Engineer: The target is a glutaredoxin-related protein from Rothia: MFERQQSDQQKAREVMKDGGVVIYWRPGCPYCEALDSKLGELGDHATWVNIWEDPQAEAHVKSLNDGNATVPTVDTGDTHFVVADLVSRNKVKKLIQNTLDAGGEA

The starting design is an antibody Fv: VH: QVQLVQSGAEVKKPGSSVKVSCKASGYTFRNSSTHWVRQAPGQGLEWMGEILAKLDAADYNQRFKGRVTITADESTSTAYMELSSLRSEDTAVYYCARFDFLEPVGLDIWGQGTLVTVSS VL: DIVMTQTPLSLSVTPGQPASISCRSSQSLLTSYGAILLHWYLQKPGQSPQLLIYELSNRYSGVPDRFSGSGSGTDFTLKISRVEAEDVGVYYCMQNGKDLYTFGQGTKLEIK

Predicted structure:
């Protein structure tokens, strides 16, 4: 997670308008690590935002999760969900792959 | 009160199917996944699969692939597990359990279990 | 798939004495920041399993402080500092940090 290029909430809003995948995370989060490991190289095509370093990102995550700053949380603008098990991790992989497939049709 | 209530015990013949229900109450069903775990007599716990109703998506232990189907009905906050082509080795207590996505600490709430007996 | 192996498979303990249950994973469960998605459950006689310890060492709500969990990347231990009669049952470790949920085979604790 720290090895990936980090973004901020302002850029994340732009990414979501374009149908991109934003992943909110924090240091010490075991389910964030499970997601990071599952995504491998695909994860470099998502936008990562550390909510402990961005108060607007933390507020956004709280607005999605009934006031809880629960991470990892994925947001595409069209859909959002907490990523805490195999089913949700597989969905994130599919979302990222779909952005690459759509961009590759040139 | 957070709870999971399962359907009653069933006796089945080999080759038939069984469908067990698991009704959730006291929490937002959509903010959790529902898991199925079975326990044969005198044996340990075996994870069968899960469903996340928010994504309408299920996943399965490969040992049961092709025989197990897990579904959910959000309008009734109820999950279902159907096991087909039953064998005597499928005699077990079948549990449902919740994974809360807002406070993800594992399988924190369990149903009471449903005994399924498969006999000739 | 990860295999979770528990030892011993059963033990008998005099009330008031400590107990220790080991769980070993076939693969490391260690994350880059040291957190470990390993959990412990107790199934009392005739009851459904109940969560005791989550994420290696955190006690679930209502669990007495005589229960503690610890471990490394592949070797994990549940300790009960002073066993009470209500602690009778089967203890399971479980991991959910890799693709599937995997339980150990269980350790039956009995009172002498």

How does it sit on the target?

Analyst: Every structure and outcome here is a computed prediction, with no laboratory measurement behind it. Binder residues carry HC or LC for heavy or light chain, unprefixed residues are the target's, and numbering is sequential along each chain.

CDR-L1 lies over the target's G28 to E33, with LC L37 against P30 and Y31. CDR-H3 reaches Y31, N65, D66, T70 and the stretch from V82 to D85, while CDR-H2 meets residues between H80 and K91. In CDR-L3, LC D99 forms a salt bridge with K38.

Engineer: Trial 1 combines HC A57L with LC D99W. How does it fare?

Analyst: It is predicted to bind far more weakly, so the start remains the running best. Beforehand, HC A57 grazes V87, and LC D99 pairs with K38 and rests against L86. The variant cannot be placed reliably, so its contacts are unknown. Trading a salt bridge for a bulky ring could be costly, but either change may be responsible.

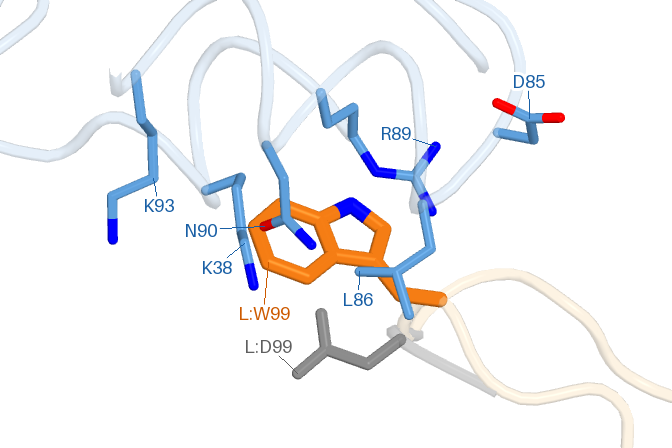
LC D99W, overlaid on the earlier pose, with the old side chain gray, the new one orange, and target residues including K38 and L86 blue. Throughout, dashed lines are the polar contacts of just the one model drawn; the discussion ignores those that don't recur across predictions.

Engineer: What does LC A35N do in trial 2?

Analyst: Predicted binding is about the same, and the change is not kept. Both side chains touch P30 from CDR-L1, and asparagine adds hydrogen bonds to E33 and the G28 backbone. However, LC S32 loses its own bond to E33, which may cancel the gain.

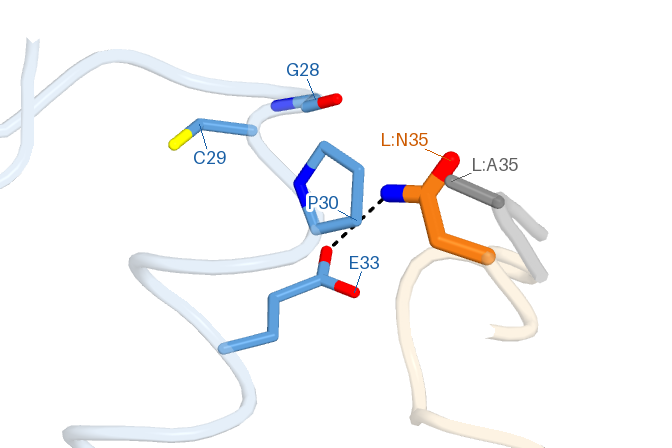
LC A35N beside target G28, C29, P30 and E33.

Engineer: And HC F101L in trial 3?

Analyst: It outperforms the start in silico and becomes the running best. In CDR-H3, phenylalanine touches V82, A84 and D85, whereas leucine keeps only V82. Meanwhile, HC E50 gains hydrogen bonds to the backbone of L86 and V87, and HC K54 gains a bond to H80. Removing the rigid ring may let neighboring residues settle more favorably.

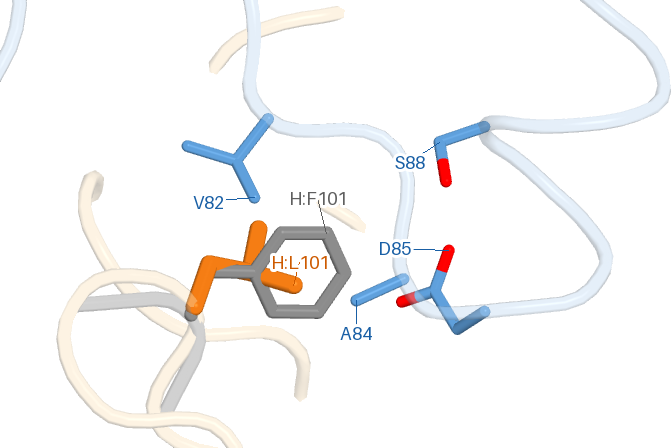
HC F101L beside target V82, A84 and D85.

Engineer: Trial 4 is HC H35Y/L102S. What happens?

Analyst: It ties with the running best in silico and is set aside. Either residue at HC 35, in CDR-H1, only skims D85. Serine at HC 102 gives up leucine's contacts with N65 and D66 but keeps the hydrogen bond to T70, which comes from the binder's backbone.

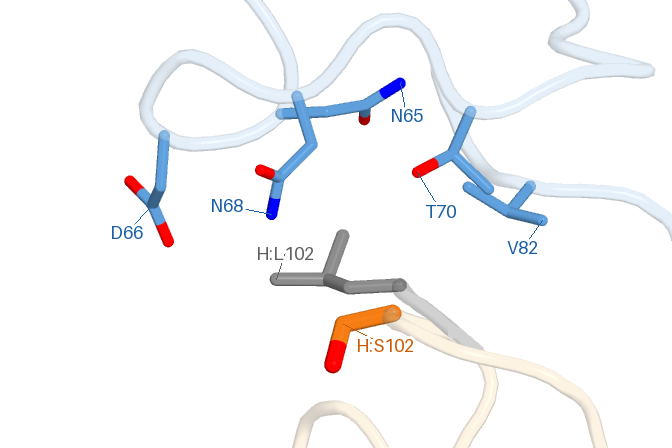
HC L102S near target N65, D66 and T70.

Engineer: How about trial 5, LC A35N/I36A?

Analyst: This is expected to be a stronger binder, and both changes join HC F101L in the running best. LC N35 retains alanine's P30 contact and bonds to the G28 backbone, while LC T31 now also meets P30. LC 36 has no stable target contact before or after. Since LC A35N alone is neutral on the starting design, trimming its neighbor may help the loop settle, but that change is never isolated.

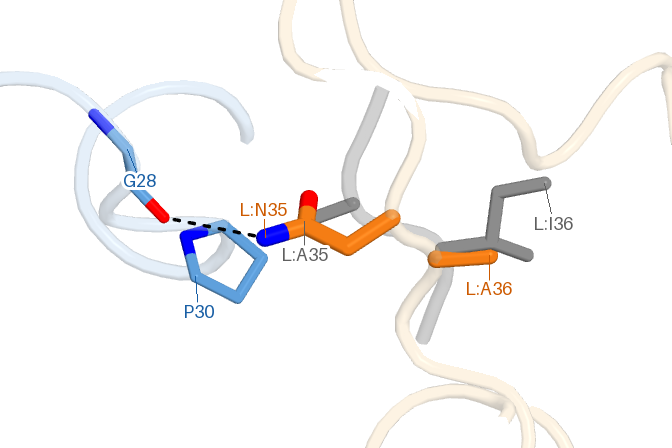
LC A35N/I36A with target G28 and P30.

Engineer: What comes of LC L37N in trial 6?

Analyst: It is predicted to bind more weakly, so leucine stays. Asparagine still touches P30 and Y31 and adds a hydrogen bond to the P30 backbone, but HC P104 loses A84 and LC N96 loses its backbone bond to R89. The proline and tyrosine rings plausibly prefer a nonpolar neighbor, since an amide must shed water to sit there.

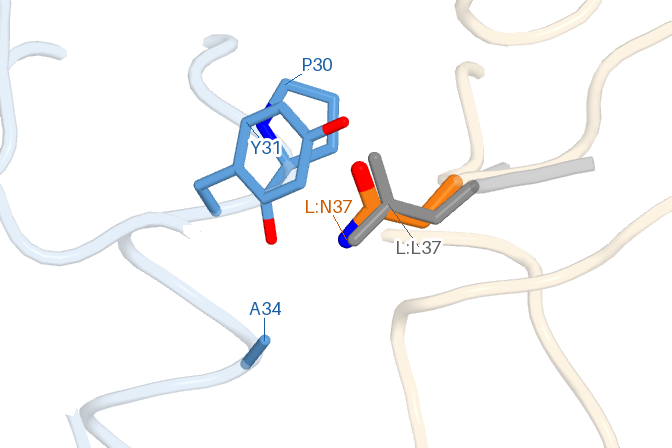
LC L37N against target P30, Y31 and A34.

Engineer: Trial 7 brings LC N96D/G97T. Where does it land?

Analyst: Level with the running best in silico, so neither change is retained. Like asparagine, aspartate at this CDR-L3 position hydrogen-bonds to Y31 and, through its backbone, to R89. Threonine, like glycine, only brushes A34 and R89.

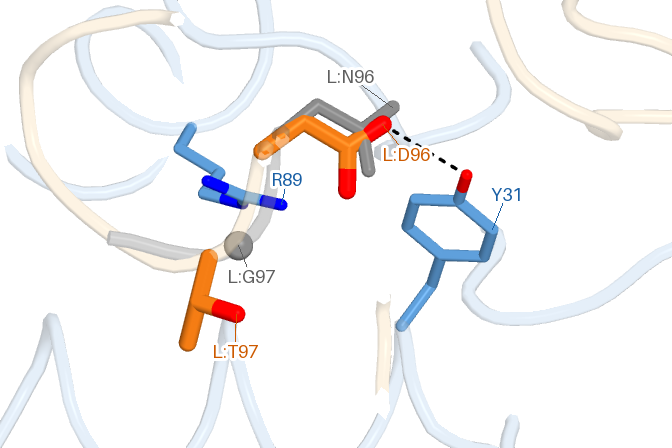
LC N96D/G97T with target Y31 and R89.

Engineer: What about HC E50D/E103Q in trial 8?

Analyst: Expected binding hardly moves, and the running best stands. The shorter acid at HC 50 loses its bonds to the L86 and V87 backbone yet stays near the negative D85. HC Q103 turns a faint N68 contact into a hydrogen bond, and HC D59 bonds to the V87 backbone, so gains may offset losses.

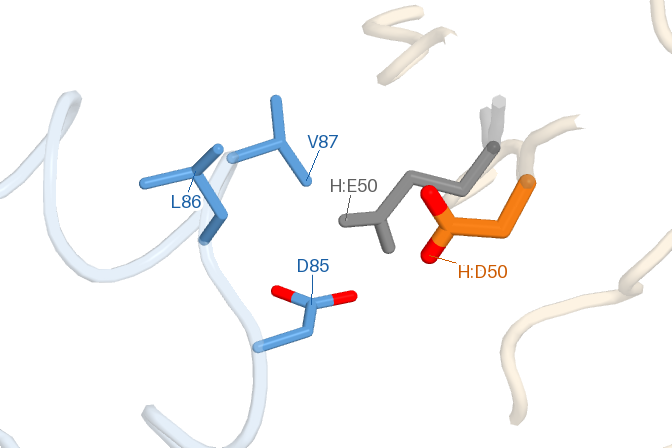
HC E50D near target D85, L86 and V87.

Engineer: Trial 9 pairs HC L101G with LC L100S. What is the result?

Analyst: The pair is predicted to bind about as tightly and is not adopted. Glycine reduces leucine's V82 contact to a light touch on T70 and V82, while LC 100 grazes L86 either way. This suggests that HC F101L helps more by removing phenylalanine than by supplying leucine.

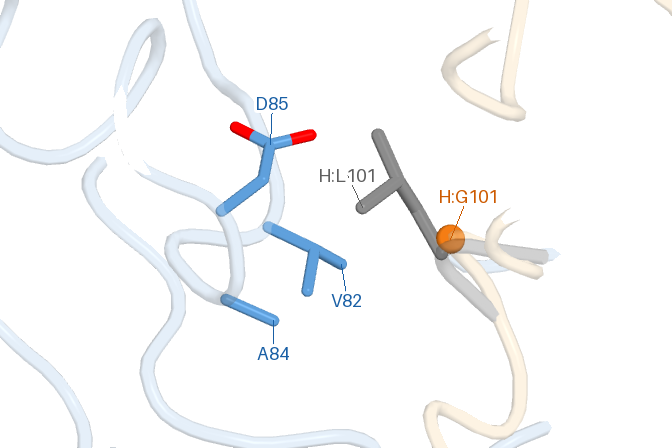
HC L101G beside target V82, A84 and D85.

Engineer: And trial 10, LC N96S?

Analyst: It makes no clear difference in silico, so asparagine stays. The shorter serine loses the hydrogen bond to Y31 but keeps its backbone bond to R89, which the backbone of LC K98 now also reaches.

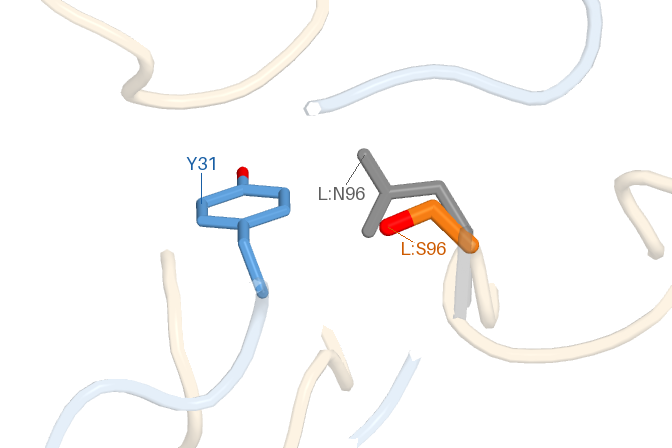
LC N96S beside target Y31.

Engineer: Trial 11 is LC N96V. How does that compare?

Analyst: It is expected to be an equally strong binder and is not kept. Valine loses the bonds to both Y31 and R89, leaving just a slight touch on R89, while LC Y101 picks up L86. The hydrogen bonds at LC 96 therefore look dispensable.

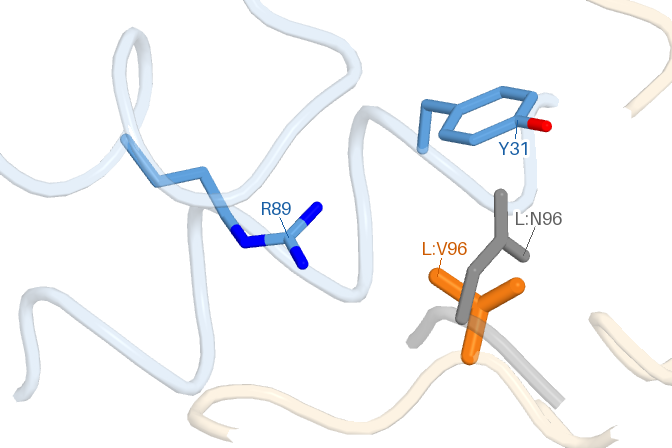
LC N96V with target Y31 and R89.

Engineer: What does HC A58I/L101T give in trial 12?

Analyst: Similar predicted binding, leaving the running best in place. HC 58 skims V87 with either side chain, and threonine at HC 101 loosens the V82 contact. HC H35 and LC Y101 gain hydrogen bonds to D85 as HC E50 loses its bond to L86. Again, a smaller residue at HC 101 seems acceptable.

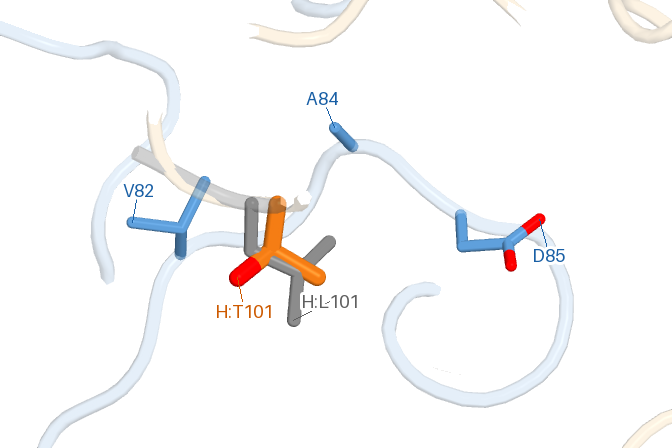
HC L101T near target V82, A84 and D85.

Engineer: Trial 13 is HC A57Y/P104S. How does it do?

Analyst: It underperforms in silico and is dropped. Tyrosine lies against V87 and K91, where alanine only grazes V87. Serine keeps proline's Y31 contact but loses T70 and A84, and HC K54 loses contacts with H80. Proline may brace CDR-H3, or the tyrosine may displace CDR-H2; this pair cannot separate the two.

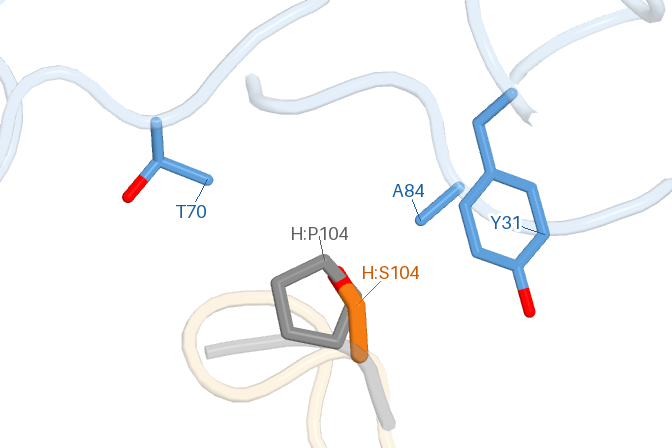
HC P104S among target Y31, T70 and A84.

Engineer: How about HC H35S with LC N35S in trial 14?

Analyst: It matches the running best in silico and is not carried forward. HC S35 loses histidine's faint D85 contact, and LC S35 loses the G28 bond and scarcely reaches P30. New contacts between LC Y101 and L86 may compensate, but the G28 bond does not appear essential.

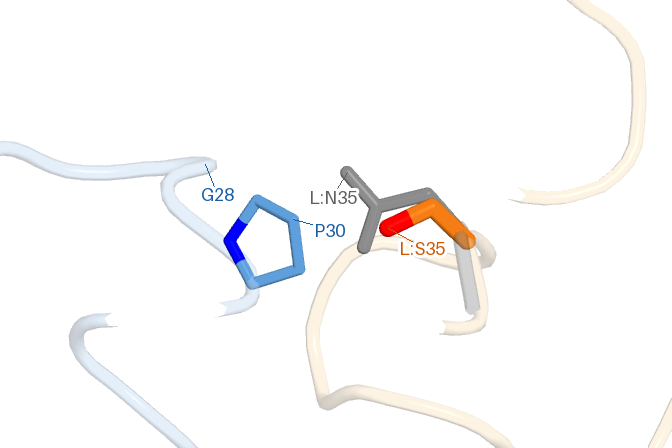
LC N35S beside target G28 and P30.

Engineer: What happens with LC D99E in trial 15?

Analyst: Predicted affinity is essentially unchanged, so aspartate stays. Glutamate preserves the salt bridge with K38, whose flexible side chain can probably accommodate either length of acid.

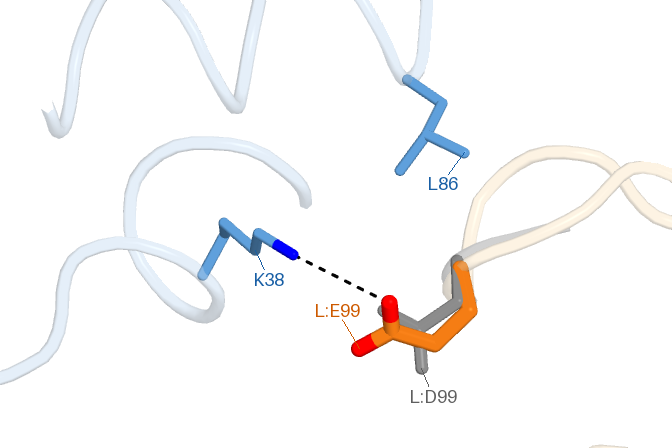
LC D99E with target K38 and L86.

Engineer: And HC L102Y in trial 16?

Analyst: It is expected to be neither stronger nor weaker, and leucine remains. Tyrosine keeps N65, exchanges D66 for V82, and holds the backbone bond to T70 while losing that to N68. Together with the serine variant, this suggests a position tolerant of very different side chains.

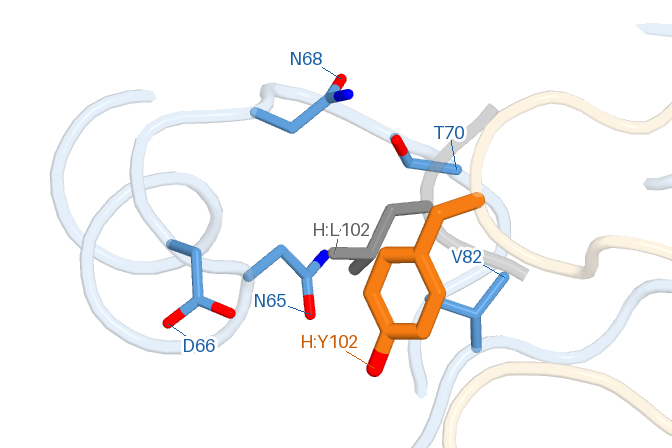
HC L102Y near target N65, D66, N68, T70 and V82.

Engineer: Trial 17 makes HC D59F. What follows?

Analyst: It performs comparably in silico and is left out. In CDR-H2, phenylalanine keeps aspartate's L86 contact but loses V87 and the hydrogen bond to N90. HC L55 now meets V87, possibly making up the difference.

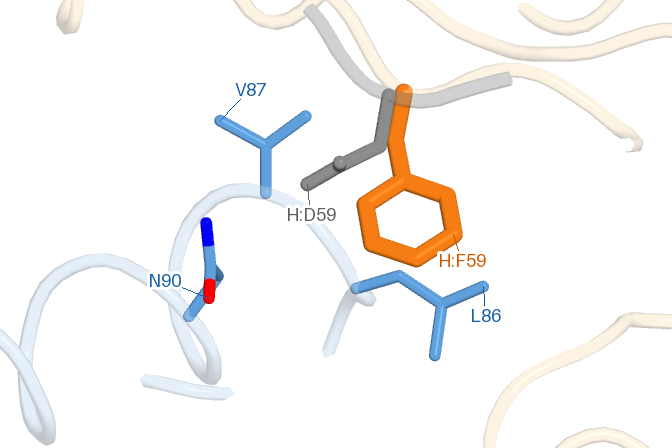
HC D59F beside target L86, V87 and N90.

Engineer: Trial 18 combines HC E103D with LC K98Y. How does it fare?

Analyst: It is predicted to bind about equally well, so the running best holds. The shorter acid loses a marginal N68 contact. LC Y98 bonds to R89 where lysine has no steady contact, but it does so through its backbone, as lysine also can in other variants.

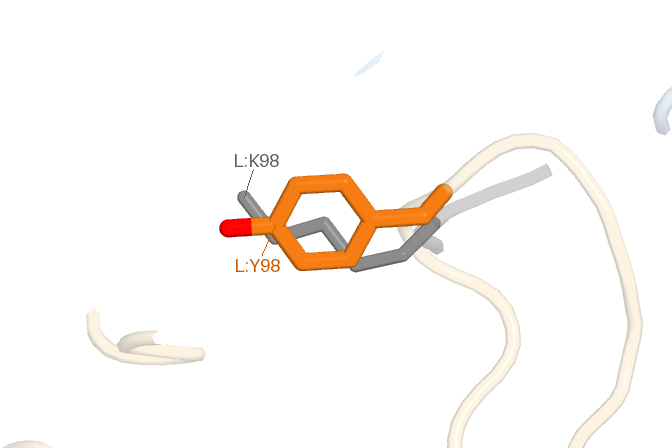
LC K98Y, with no target residue close enough to be drawn.

Engineer: Which design is best overall?

Analyst: The trial 5 design, carrying HC F101L and LC A35N/I36A. It is predicted to bind far more tightly than the start, and its interface is modelled with confidence.

Its sequence is: VH: QVQLVQSGAEVKKPGSSVKVSCKASGYTFRNSSTHWVRQAPGQGLEWMGEILAKLDAADYNQRFKGRVTITADESTSTAYMELSSLRSEDTAVYYCARFDLLEPVGLDIWGQGTLVTVSS VL: DIVMTQTPLSLSVTPGQPASISCRSSQSLLTSYGNALLHWYLQKPGQSPQLLIYELSNRYSGVPDRFSGSGSGTDFTLKISRVEAEDVGVYYCMQNGKDLYTFGQGTKLEIK

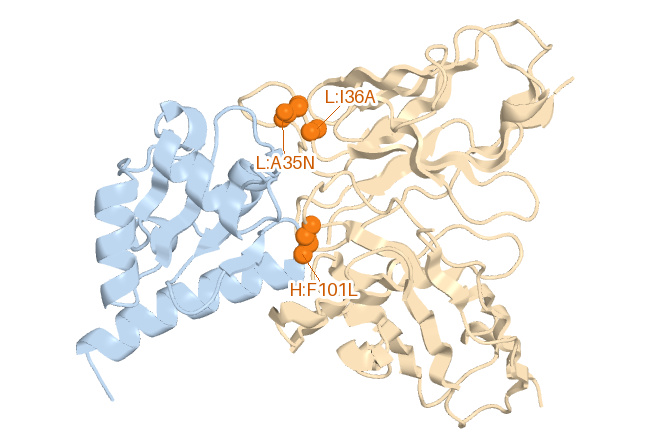
The whole final complex, with the target pale blue, the binder pale orange, and side chains that differ from the start as orange spheres.

Engineer: So what does this target want from a binder?

Analyst: The predictions favor nonpolar cover for the target's P30 and Y31. LC L37 is the clearest case, with HC F99 and HC P104 also spanning Y31 and A84. Near V82, they favor something smaller than phenylalanine at HC 101: leucine helps, and glycine and threonine match it in paired changes. In CDR-L1, they favor LC N35 together with a small LC A36.

The best design also keeps HC E50 against the L86 and V87 backbone, and an acid at LC 99 facing K38, where aspartate or glutamate serves. HC 59, HC 102 and LC 96 accept the alternatives tried, and an extra hydrogen bond does not reliably improve predicted binding.

The predictions argue against asparagine at LC 37 and phenylalanine at HC 101. Bulk at HC 57, tryptophan at LC 99 and loss of proline at HC 104 also deserve caution, although each appears only in a pair, so none can take the blame alone.